The target is a bacterial DUF3136 domain-containing protein.

Target sequence: MTTSSLSIGELEASYPLYCKALKILIRQGKTGRELQRTVCWDRLRLLHRSLPRQYKSPERLMLMIQTDLSKKVAA

Starting binder sequence: SAQLRELINQVRELIRRSRSRRDRRRLRRMARYGSRFLRAAERRGLSPRKIRDFVLFFRPVLDSVENAPSFSGSGVVNEDDLDVLRGLLDEWA

Computed backbone of the complex, before any changes:
Amino acid sequence: MTTSSLSIGELEASYPLYCKALKILIRQGKTGRELQRTVCWDRLRLLHRSLPRQYKSPERLMLMIQTDLSKKVAA
Amino acid sequence: SAQLRELINQVRELIRRSRSRRDRRRLRRMARYGSRFLRAAERRGLSPRKIRDFVLFFRPVLDSVENAPSFSGSGVVNEDDLDVLRGLLDEWA
Repeated sequence: MTTSSLSIGELEASYPLYCKALKILIRQGKTGRELQRTVCWDRLRLLHRSLPRQYKSPERLMLMIQTDLSKKVAA
Repeated sequence: SAQLRELINQVRELIRRSRSRRDRRRLRRMARYGSRFLRAAERRGLSPRKIRDFVLFFRPVLDSVENAPSFSGSGVVNEDDLDVLRGLLDEWA
């Protein structure tokens, strides 16, 4: 049983549309609760059942994506 | 693309069957976003990848309405999903 977690880059490579949709929602100022009600979250949740807890938490996933977006803007 | 046009037609059929004014309003928004994206793709020549990606998001939203209970429990299009479609349109079209 592997404990490796997906990086943001691996998530984008595997699920580019849903990751893009999450970025759009984050840029629009949506909350974790609003994000949880979307089709993109529902589909990610079902696909990621075996993934580490960080990817199952919408708040933590949002933070990871926000951090990644900030790094890309700063670079 | 022919795939997006077909999905828009399916949305229009759902509008015709809908008994709820709110459901029809939201479905009309979905159809409008799809049609605007298709028009932009034809007029400005959006990349085939962007068209494919829009369709790949459009389909699951339509499927969730047709299967009803997956995210709203009512078969009504979630406004946040419409905001995603609008965001894709604004960024890509």

All structures and binding effects here are computed, and only experiments could confirm them.

## Variant 1

In binder helix 3, Leu56 grazes target Leu17, while Phe57 packs against target Leu17, Ala21 and Cys40. What do L56R and F57M do?

Result: Predicted affinity increases, and this becomes the parent sequence. Met57 lies against target Leu17 and Tyr18, which Arg56 only brushes, and binder Leu88 gains contact with target Lys20. Flexible methionine may suit this nonpolar patch, though either substitution could be responsible.

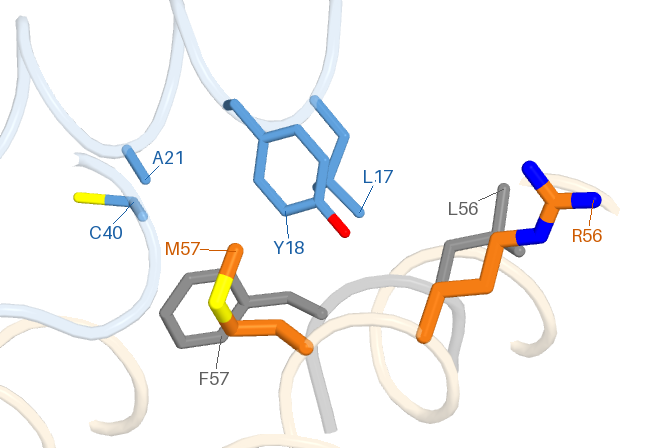
F57M and L56R near target Leu17, Tyr18, Ala21 and Cys40, with old side chains gray, new ones orange and target residues blue. Only one of the repeated predictions is pictured each time, with dashes for its possible hydrogen bonds; the text follows the consensus of the predictions, so the two can differ.

## Variant 2

Binder loop residue Asn78 hydrogen-bonds to the target's Arg37 backbone. In helix 4, Leu88 contacts target Lys20 and Ile24, and Glu91 forms salt bridges with target Lys20 and Arg27. How do N78V, L88V and E91D fare?

Result: The variant ranks far lower, with no reliable bound structure. Valine's side chain cannot hydrogen-bond, and shortening both helix residues may put the target out of reach.

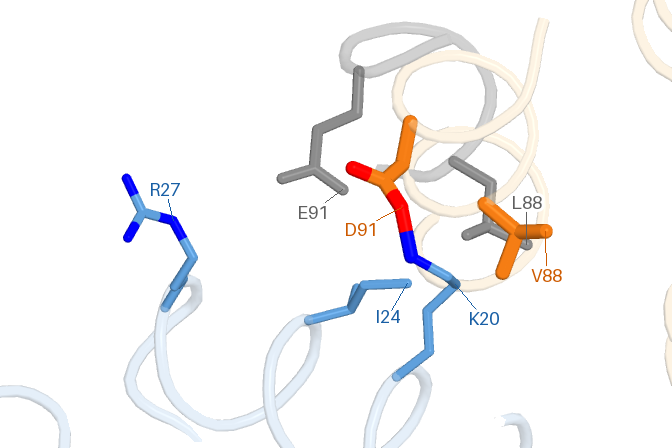
L88V and E91D beside target Lys20, Ile24 and Arg27.

## Variant 3

Binder Pro60, in helix 3, rests on target Val39 and Arg43. Asp81, in helix 4, touches target Val39 and hydrogen-bonds to its backbone, as Asn78 does to the Arg37 backbone. What follows from P60A, N78H and D81Y?

Result: Binding is predicted to be much worse, and the binder cannot be placed with confidence. Bulky rings may fit poorly where two small polar groups meet the target backbone.

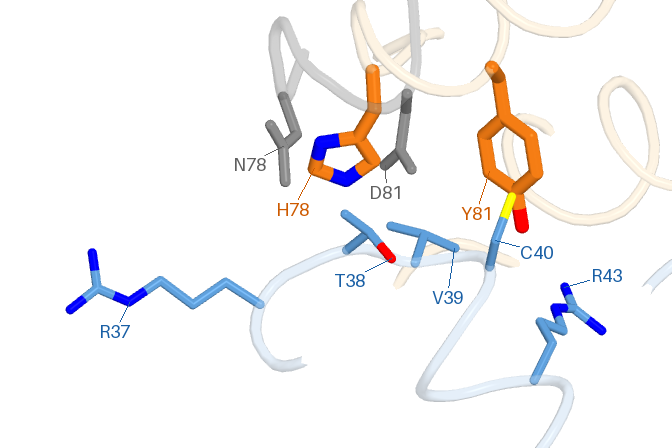
D81Y and N78H near target Arg37, Thr38, Val39, Cys40 and Arg43.

## Variant 4

Binder Asp53, in helix 3, touches target Leu17, and Asp81 bonds to the target's Val39 backbone. How does D53R with D81E compare?

Result: Predicted affinity decreases sharply, leaving no dependable complex. Glutamate keeps the charge but may be too long for the backbone bond; the charge reversal at 53 could also matter.

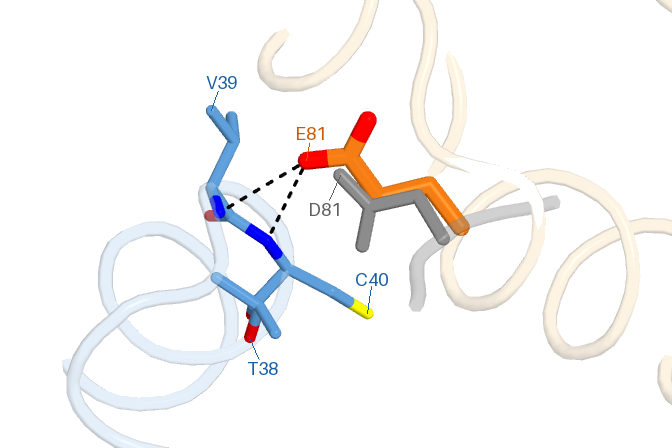
D81E beside target Thr38, Val39 and Cys40.

## Variant 5

Near Asp81 and its hold on target Val39, binder Asp83 forms a salt bridge with target Lys30 and bonds through its own backbone to target Gln28. What is the effect of D81R and D83N?

Result: This is expected to be a far weaker binder, with no trustworthy placement. Arginine cannot replace aspartate as a hydrogen-bond acceptor, and asparagine lacks the charge for a salt bridge.

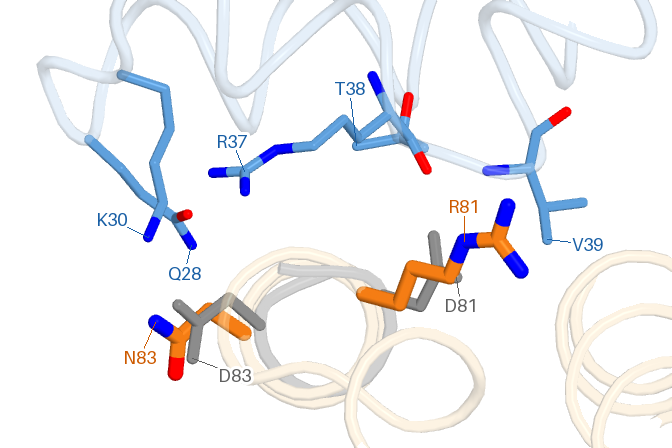
D81R and D83N, laid onto the parent's pose, near target Gln28, Lys30, Arg37, Thr38 and Val39.

## Variant 6

Binder Arg26, in helix 2, has no steady target contact, while Pro60 leans on target Val39 and Arg43. Where do R26K and P60D rank?

Result: The variant ranks higher and becomes the parent sequence. Asp60 keeps both contacts and adds a hydrogen bond to target Tyr18 and a salt bridge with Arg43. Binder Arg56 now packs on target Leu17, while Val61 eases off Val39. Since Lys26 also makes no steady contact, the new polar bonds probably explain the gain.

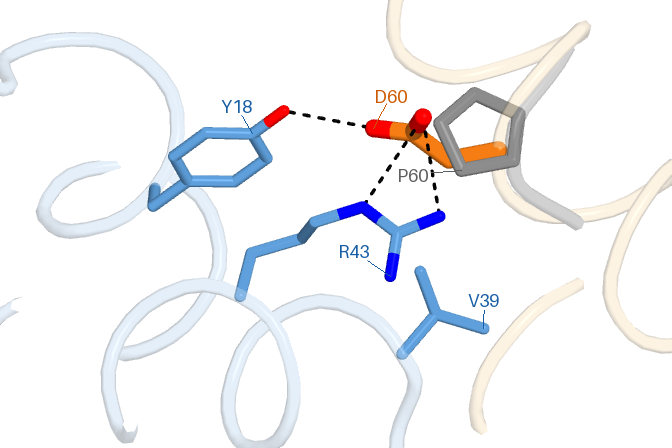
P60D among target Tyr18, Val39 and Arg43.

## Variant 7

Along binder helix 4, Arg86 skims target Gln28, Glu91 pairs with target Lys20, and Trp92 packs against that lysine. What happens with R86T, E91Y and W92E?

Result: The set is predicted to impair binding. Tyr91 touches Lys20 without a salt bridge, while Thr86 and Glu92 have no lasting contacts. The looser grip on Lys20 is a plausible cause.

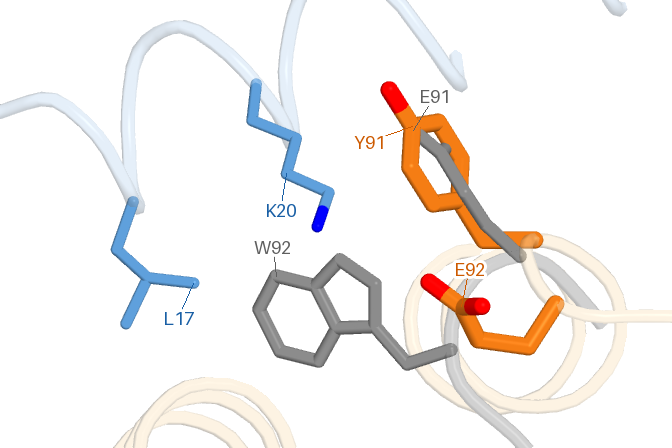
E91Y and W92E near target Leu17 and Lys20.

## Variant 8

Binder Met57 contacts target Leu17 and Tyr18, and Asp60 engages target Tyr18, Val39 and Arg43. How do M57F and D60E affect binding?

Result: Predicted affinity decreases. Phe57 turns to target Val39 and Cys40, and Glu60 keeps its polar bonds but leaves Val39. Binder Leu88 and Trp92 lose contact with target Lys20, suggesting that the larger side chains disturb the wider fit.

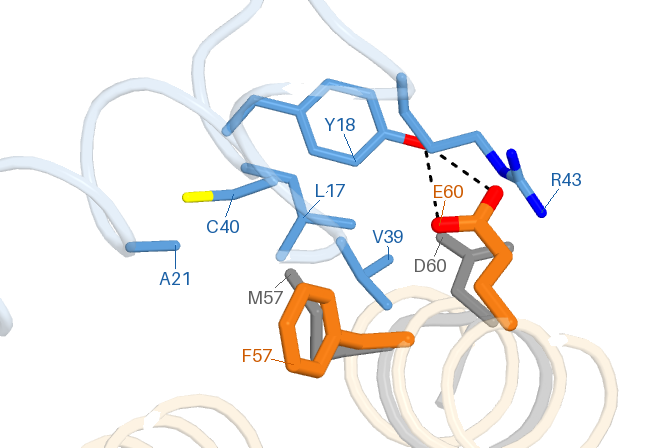
D60E and M57F with target Leu17, Tyr18, Ala21, Val39, Cys40 and Arg43.

## Variant 9

Binder Met57 lies on target Leu17 and Tyr18, and Val61, also in helix 3, grazes target Val39. Asp80, in helix 4, pairs with target Lys30 close to the like-charged Glu34. What do M57E, V61A and D80L bring?

Result: The variant ranks far lower and sits differently on the target. Glu57 and Ala61 have no steady contacts, while Leu80 touches target Lys30, Glu34 and Thr38. A charge on the nonpolar patch and the lost salt bridge may both contribute.

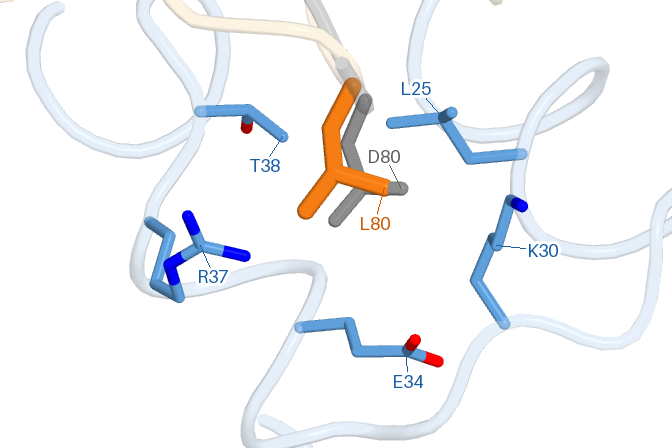
D80L near target Leu25, Lys30, Glu34, Arg37 and Thr38.

## Variant 10

With binder Met57 on target Leu17 and Tyr18, and Val61 at the edge of target Val39, what do M57Y and V61I change?

Result: Predicted affinity is about the same, so the parent sequence stays. Tyr57 adds contacts with target Ala21, Val39 and Cys40, including a hydrogen bond to the Cys40 backbone, while Ile61 remains marginal. The contacts do not explain why no gain follows.

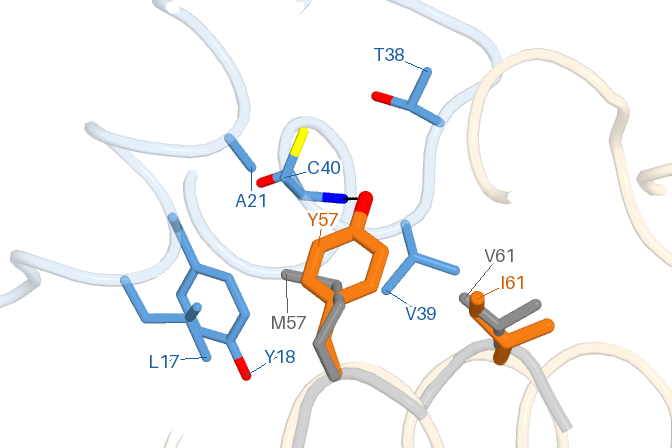
M57Y and V61I with target Leu17, Tyr18, Ala21, Thr38, Val39 and Cys40.

## Variant 11

Binder Arg56 packs on target Leu17, Arg86 brushes target Gln28, and Glu91 pairs with target Lys20. How do R56S, R86L and E91D compare?

Result: The variant ranks about level with the parent sequence, which is kept. Ser56 only skims target Leu17 and Tyr18, and Leu86 has no steady contact, so neither arginine seems essential. Asp91 preserves the salt bridge, suggesting that either acid can serve.

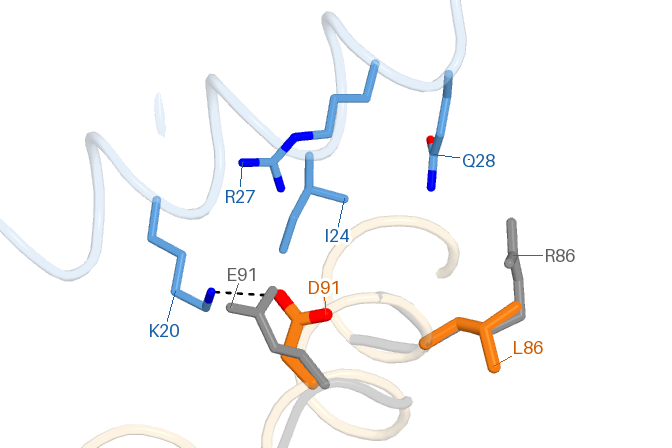
E91D and R86L near target Lys20, Ile24, Arg27 and Gln28.

## Variant 12

Binder Asp60 bonds to target Tyr18 and Arg43, Asp81 bonds to the target's Val39 backbone, and Arg86 grazes target Gln28. What comes of D60S, D81I and R86Q?

Result: A far weaker binder is expected, and no convincing complex emerges. Serine lacks the charge and isoleucine the hydrogen-bonding group, so two anchors are probably lost together.

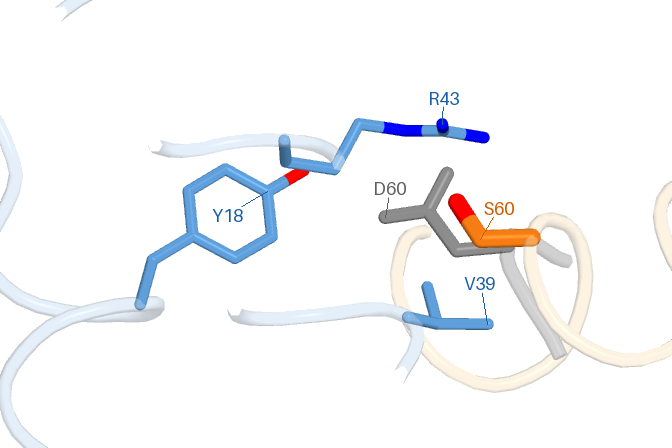
D60S, overlaid on the parent's pose, with target Tyr18, Val39 and Arg43.

## Variant 13

Binder Asp80 and Glu91 pair with target Lys30 and Lys20 respectively, and Arg86 lightly touches target Gln28. How do D80K, R86I and E91I fare?

Result: Predicted affinity decreases steeply, and the binding position is uncertain. Both acids are gone, and the new lysine may repel target Lys30.

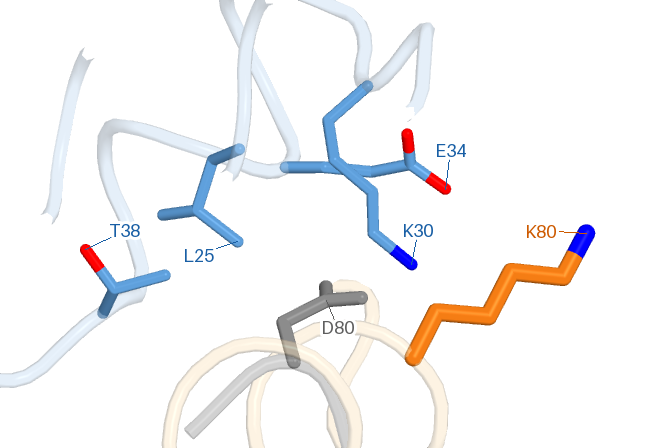
D80K, set onto the parent's pose, near target Leu25, Lys30, Glu34 and Thr38.

## Variant 14

Binder Asp60 engages target Tyr18, Val39 and Arg43, while Asn78 bonds to the target's Arg37 backbone. What do D60E and N78A do?

Result: The pair is predicted to bind worse. Glu60 keeps the Tyr18 bond but loses the salt bridge and the Val39 contact, and Ala78 has no steady partner. Both glutamate variants lose Val39, hinting that aspartate's length fits better.

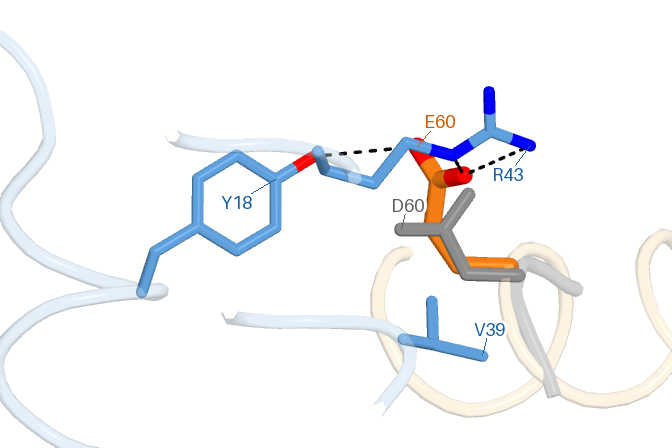
D60E beside target Tyr18, Val39 and Arg43.

## Variant 15

Binder Val61 skims target Val39, and Asn78 holds the target's Arg37 backbone. What is the outcome of V61A and N78L?

Result: The variant ranks lower. Ala61 still brushes Val39, whereas Leu78 makes no lasting contact. Leucine is near asparagine's size but nonpolar, so the missing hydrogen bond is the likelier cause.

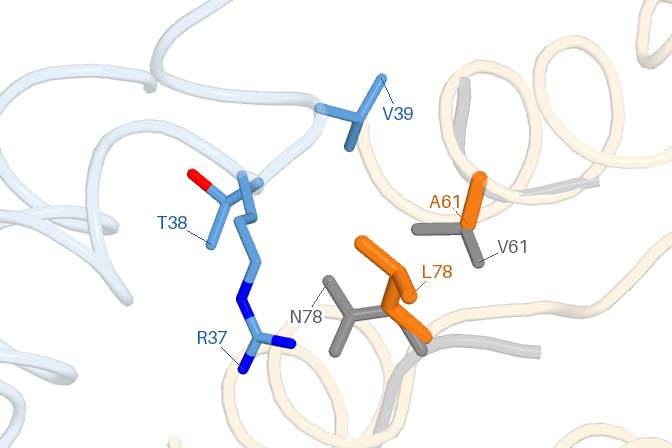
N78L and V61A near target Arg37, Thr38 and Val39.

## Variant 16

In binder helix 3, Arg49 grazes target Pro16 and Met57 contacts target Leu17 and Tyr18. Asp81 bonds to the target's Val39 backbone. Where do R49S, M57G and D81E lead?

Result: Much weaker binding is predicted, without a reliable bound structure. Glycine offers no side chain for packing and may loosen the helix, while Glu81 may again be too long.

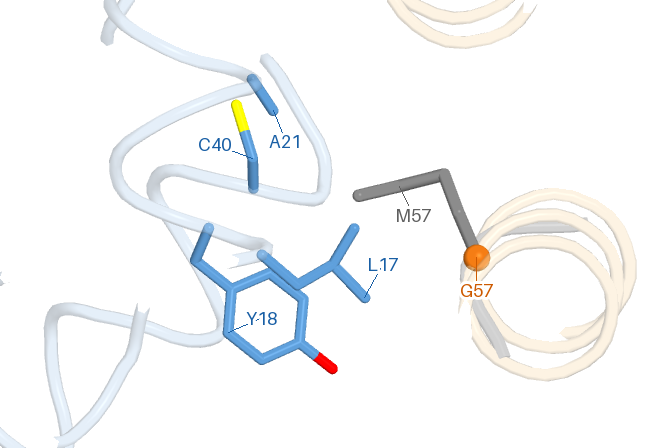
M57G, placed on the parent's pose, with target Leu17, Tyr18, Ala21 and Cys40.

## Variant 17

Binder Asp60 bonds to target Tyr18 and Arg43, and Glu91 pairs with target Lys20. What is the effect of D60S and E91Y?

Result: The pair is predicted to impair binding greatly. Ser60 merely skims target Tyr18, Val39 and Arg43. Tyr91 hydrogen-bonds to Lys20, but binder Leu88 loses contact with that lysine. One new hydrogen bond apparently cannot offset two lost salt bridges and the Tyr18 bond.

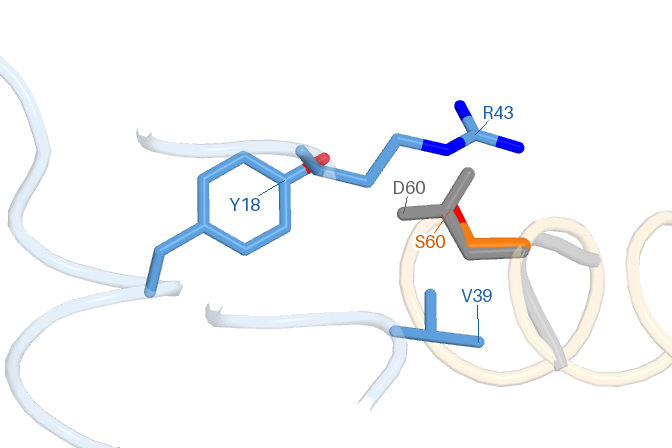
D60S near target Tyr18, Val39 and Arg43.

## Variant 18

Binder Asp53 touches target Leu17. In helix 4, Asp83 engages target Gln28 and Lys30, and Val84 packs on target Ala21 and Leu25. How do D53I, D83G and V84I compare?

Result: This is expected to be a stronger binder and becomes the parent sequence. Ile53 gives Leu17 a nonpolar partner, Ile84 additionally reaches target Cys40, and binder Arg56 gains target Leu6. Gly83 gives up the salt bridge but keeps the backbone bond to Gln28. Better hydrophobic packing may outweigh that loss, though no substitution is tested alone.

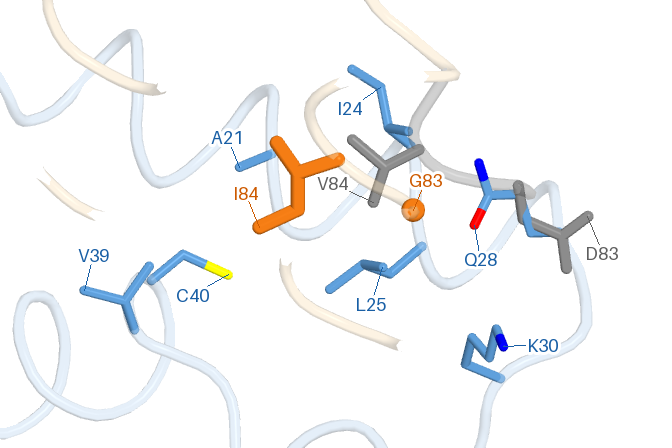
V84I and D83G with target Ala21, Ile24, Leu25, Gln28, Lys30, Val39 and Cys40.

## Variant 19

Binder Asp80 pairs with target Lys30, and Asp81 bonds to the target's Val39 backbone. What happens with D80F and D81Y?

Result: The variant ranks far lower, and no credible complex is found. The two rings probably remove both polar links and crowd this stretch of the target.

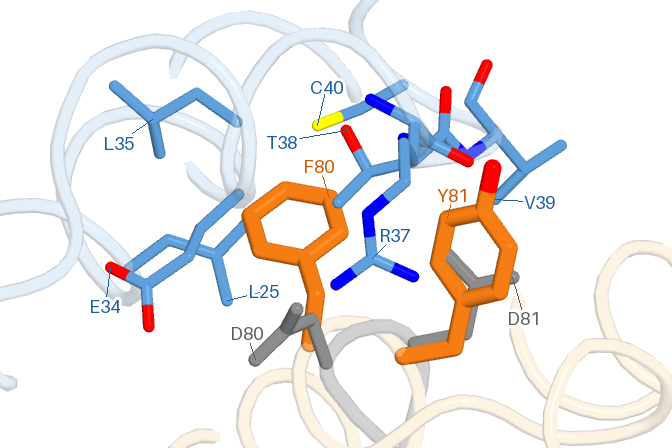
D80F and D81Y, laid onto the parent's pose, near target Leu25, Glu34, Leu35, Arg37, Thr38, Val39 and Cys40.

## The final design

Variant 18 is best overall, carrying R26K, D53I, L56R, F57M, P60D, D83G and V84I. It ranks far higher than the starting binder, and its interface is predicted with confidence.

Final sequence: SAQLRELINQVRELIRRSRSRRDRRKLRRMARYGSRFLRAAERRGLSPRKIRIFVRMFRDVLDSVENAPSFSGSGVVNEDDLGILRGLLDEWA

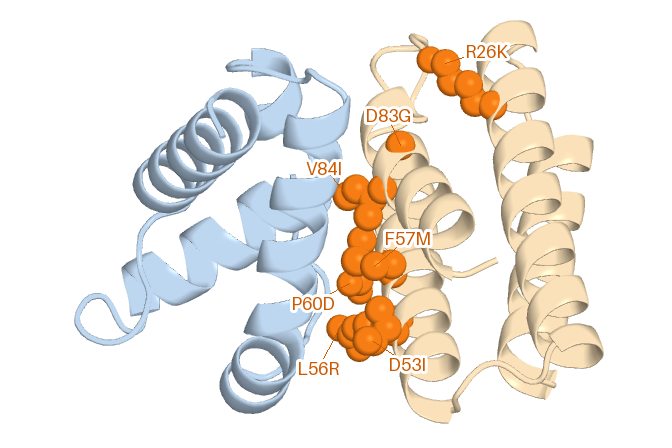
The final complex, with the target pale blue, the binder pale orange and side chains that differ from the start as orange spheres.

## What the target wants

The predictions favor nonpolar packing from binder helices 3 and 4: Ile53 and Met57 on target Leu17, Ile84 on target Ala21, Leu25 and Cys40, and Leu88 on target Lys20 and Ile24. Tyrosine also appears tolerated at 57.

Around this patch, they favor short polar side chains on the binder: Asp60 for target Tyr18 and Arg43, Asn78 for the Arg37 backbone, Asp81 for the Val39 backbone, and Asp80 for Lys30. Either acid at 91 can pair with target Lys20. Binder positions 56 and 86 seem more permissive, and 83 can reach target Gln28 through its backbone alone.

The predictions argue against glycine or glutamate at 57, serine or glutamate at 60, removing the acid at 91, and replacing Asn78 or Asp80. Every variant that alters Asp81, even to glutamate, loses a reliable bound structure. Each also carries other substitutions, but the pattern makes Asp81 the first residue to preserve.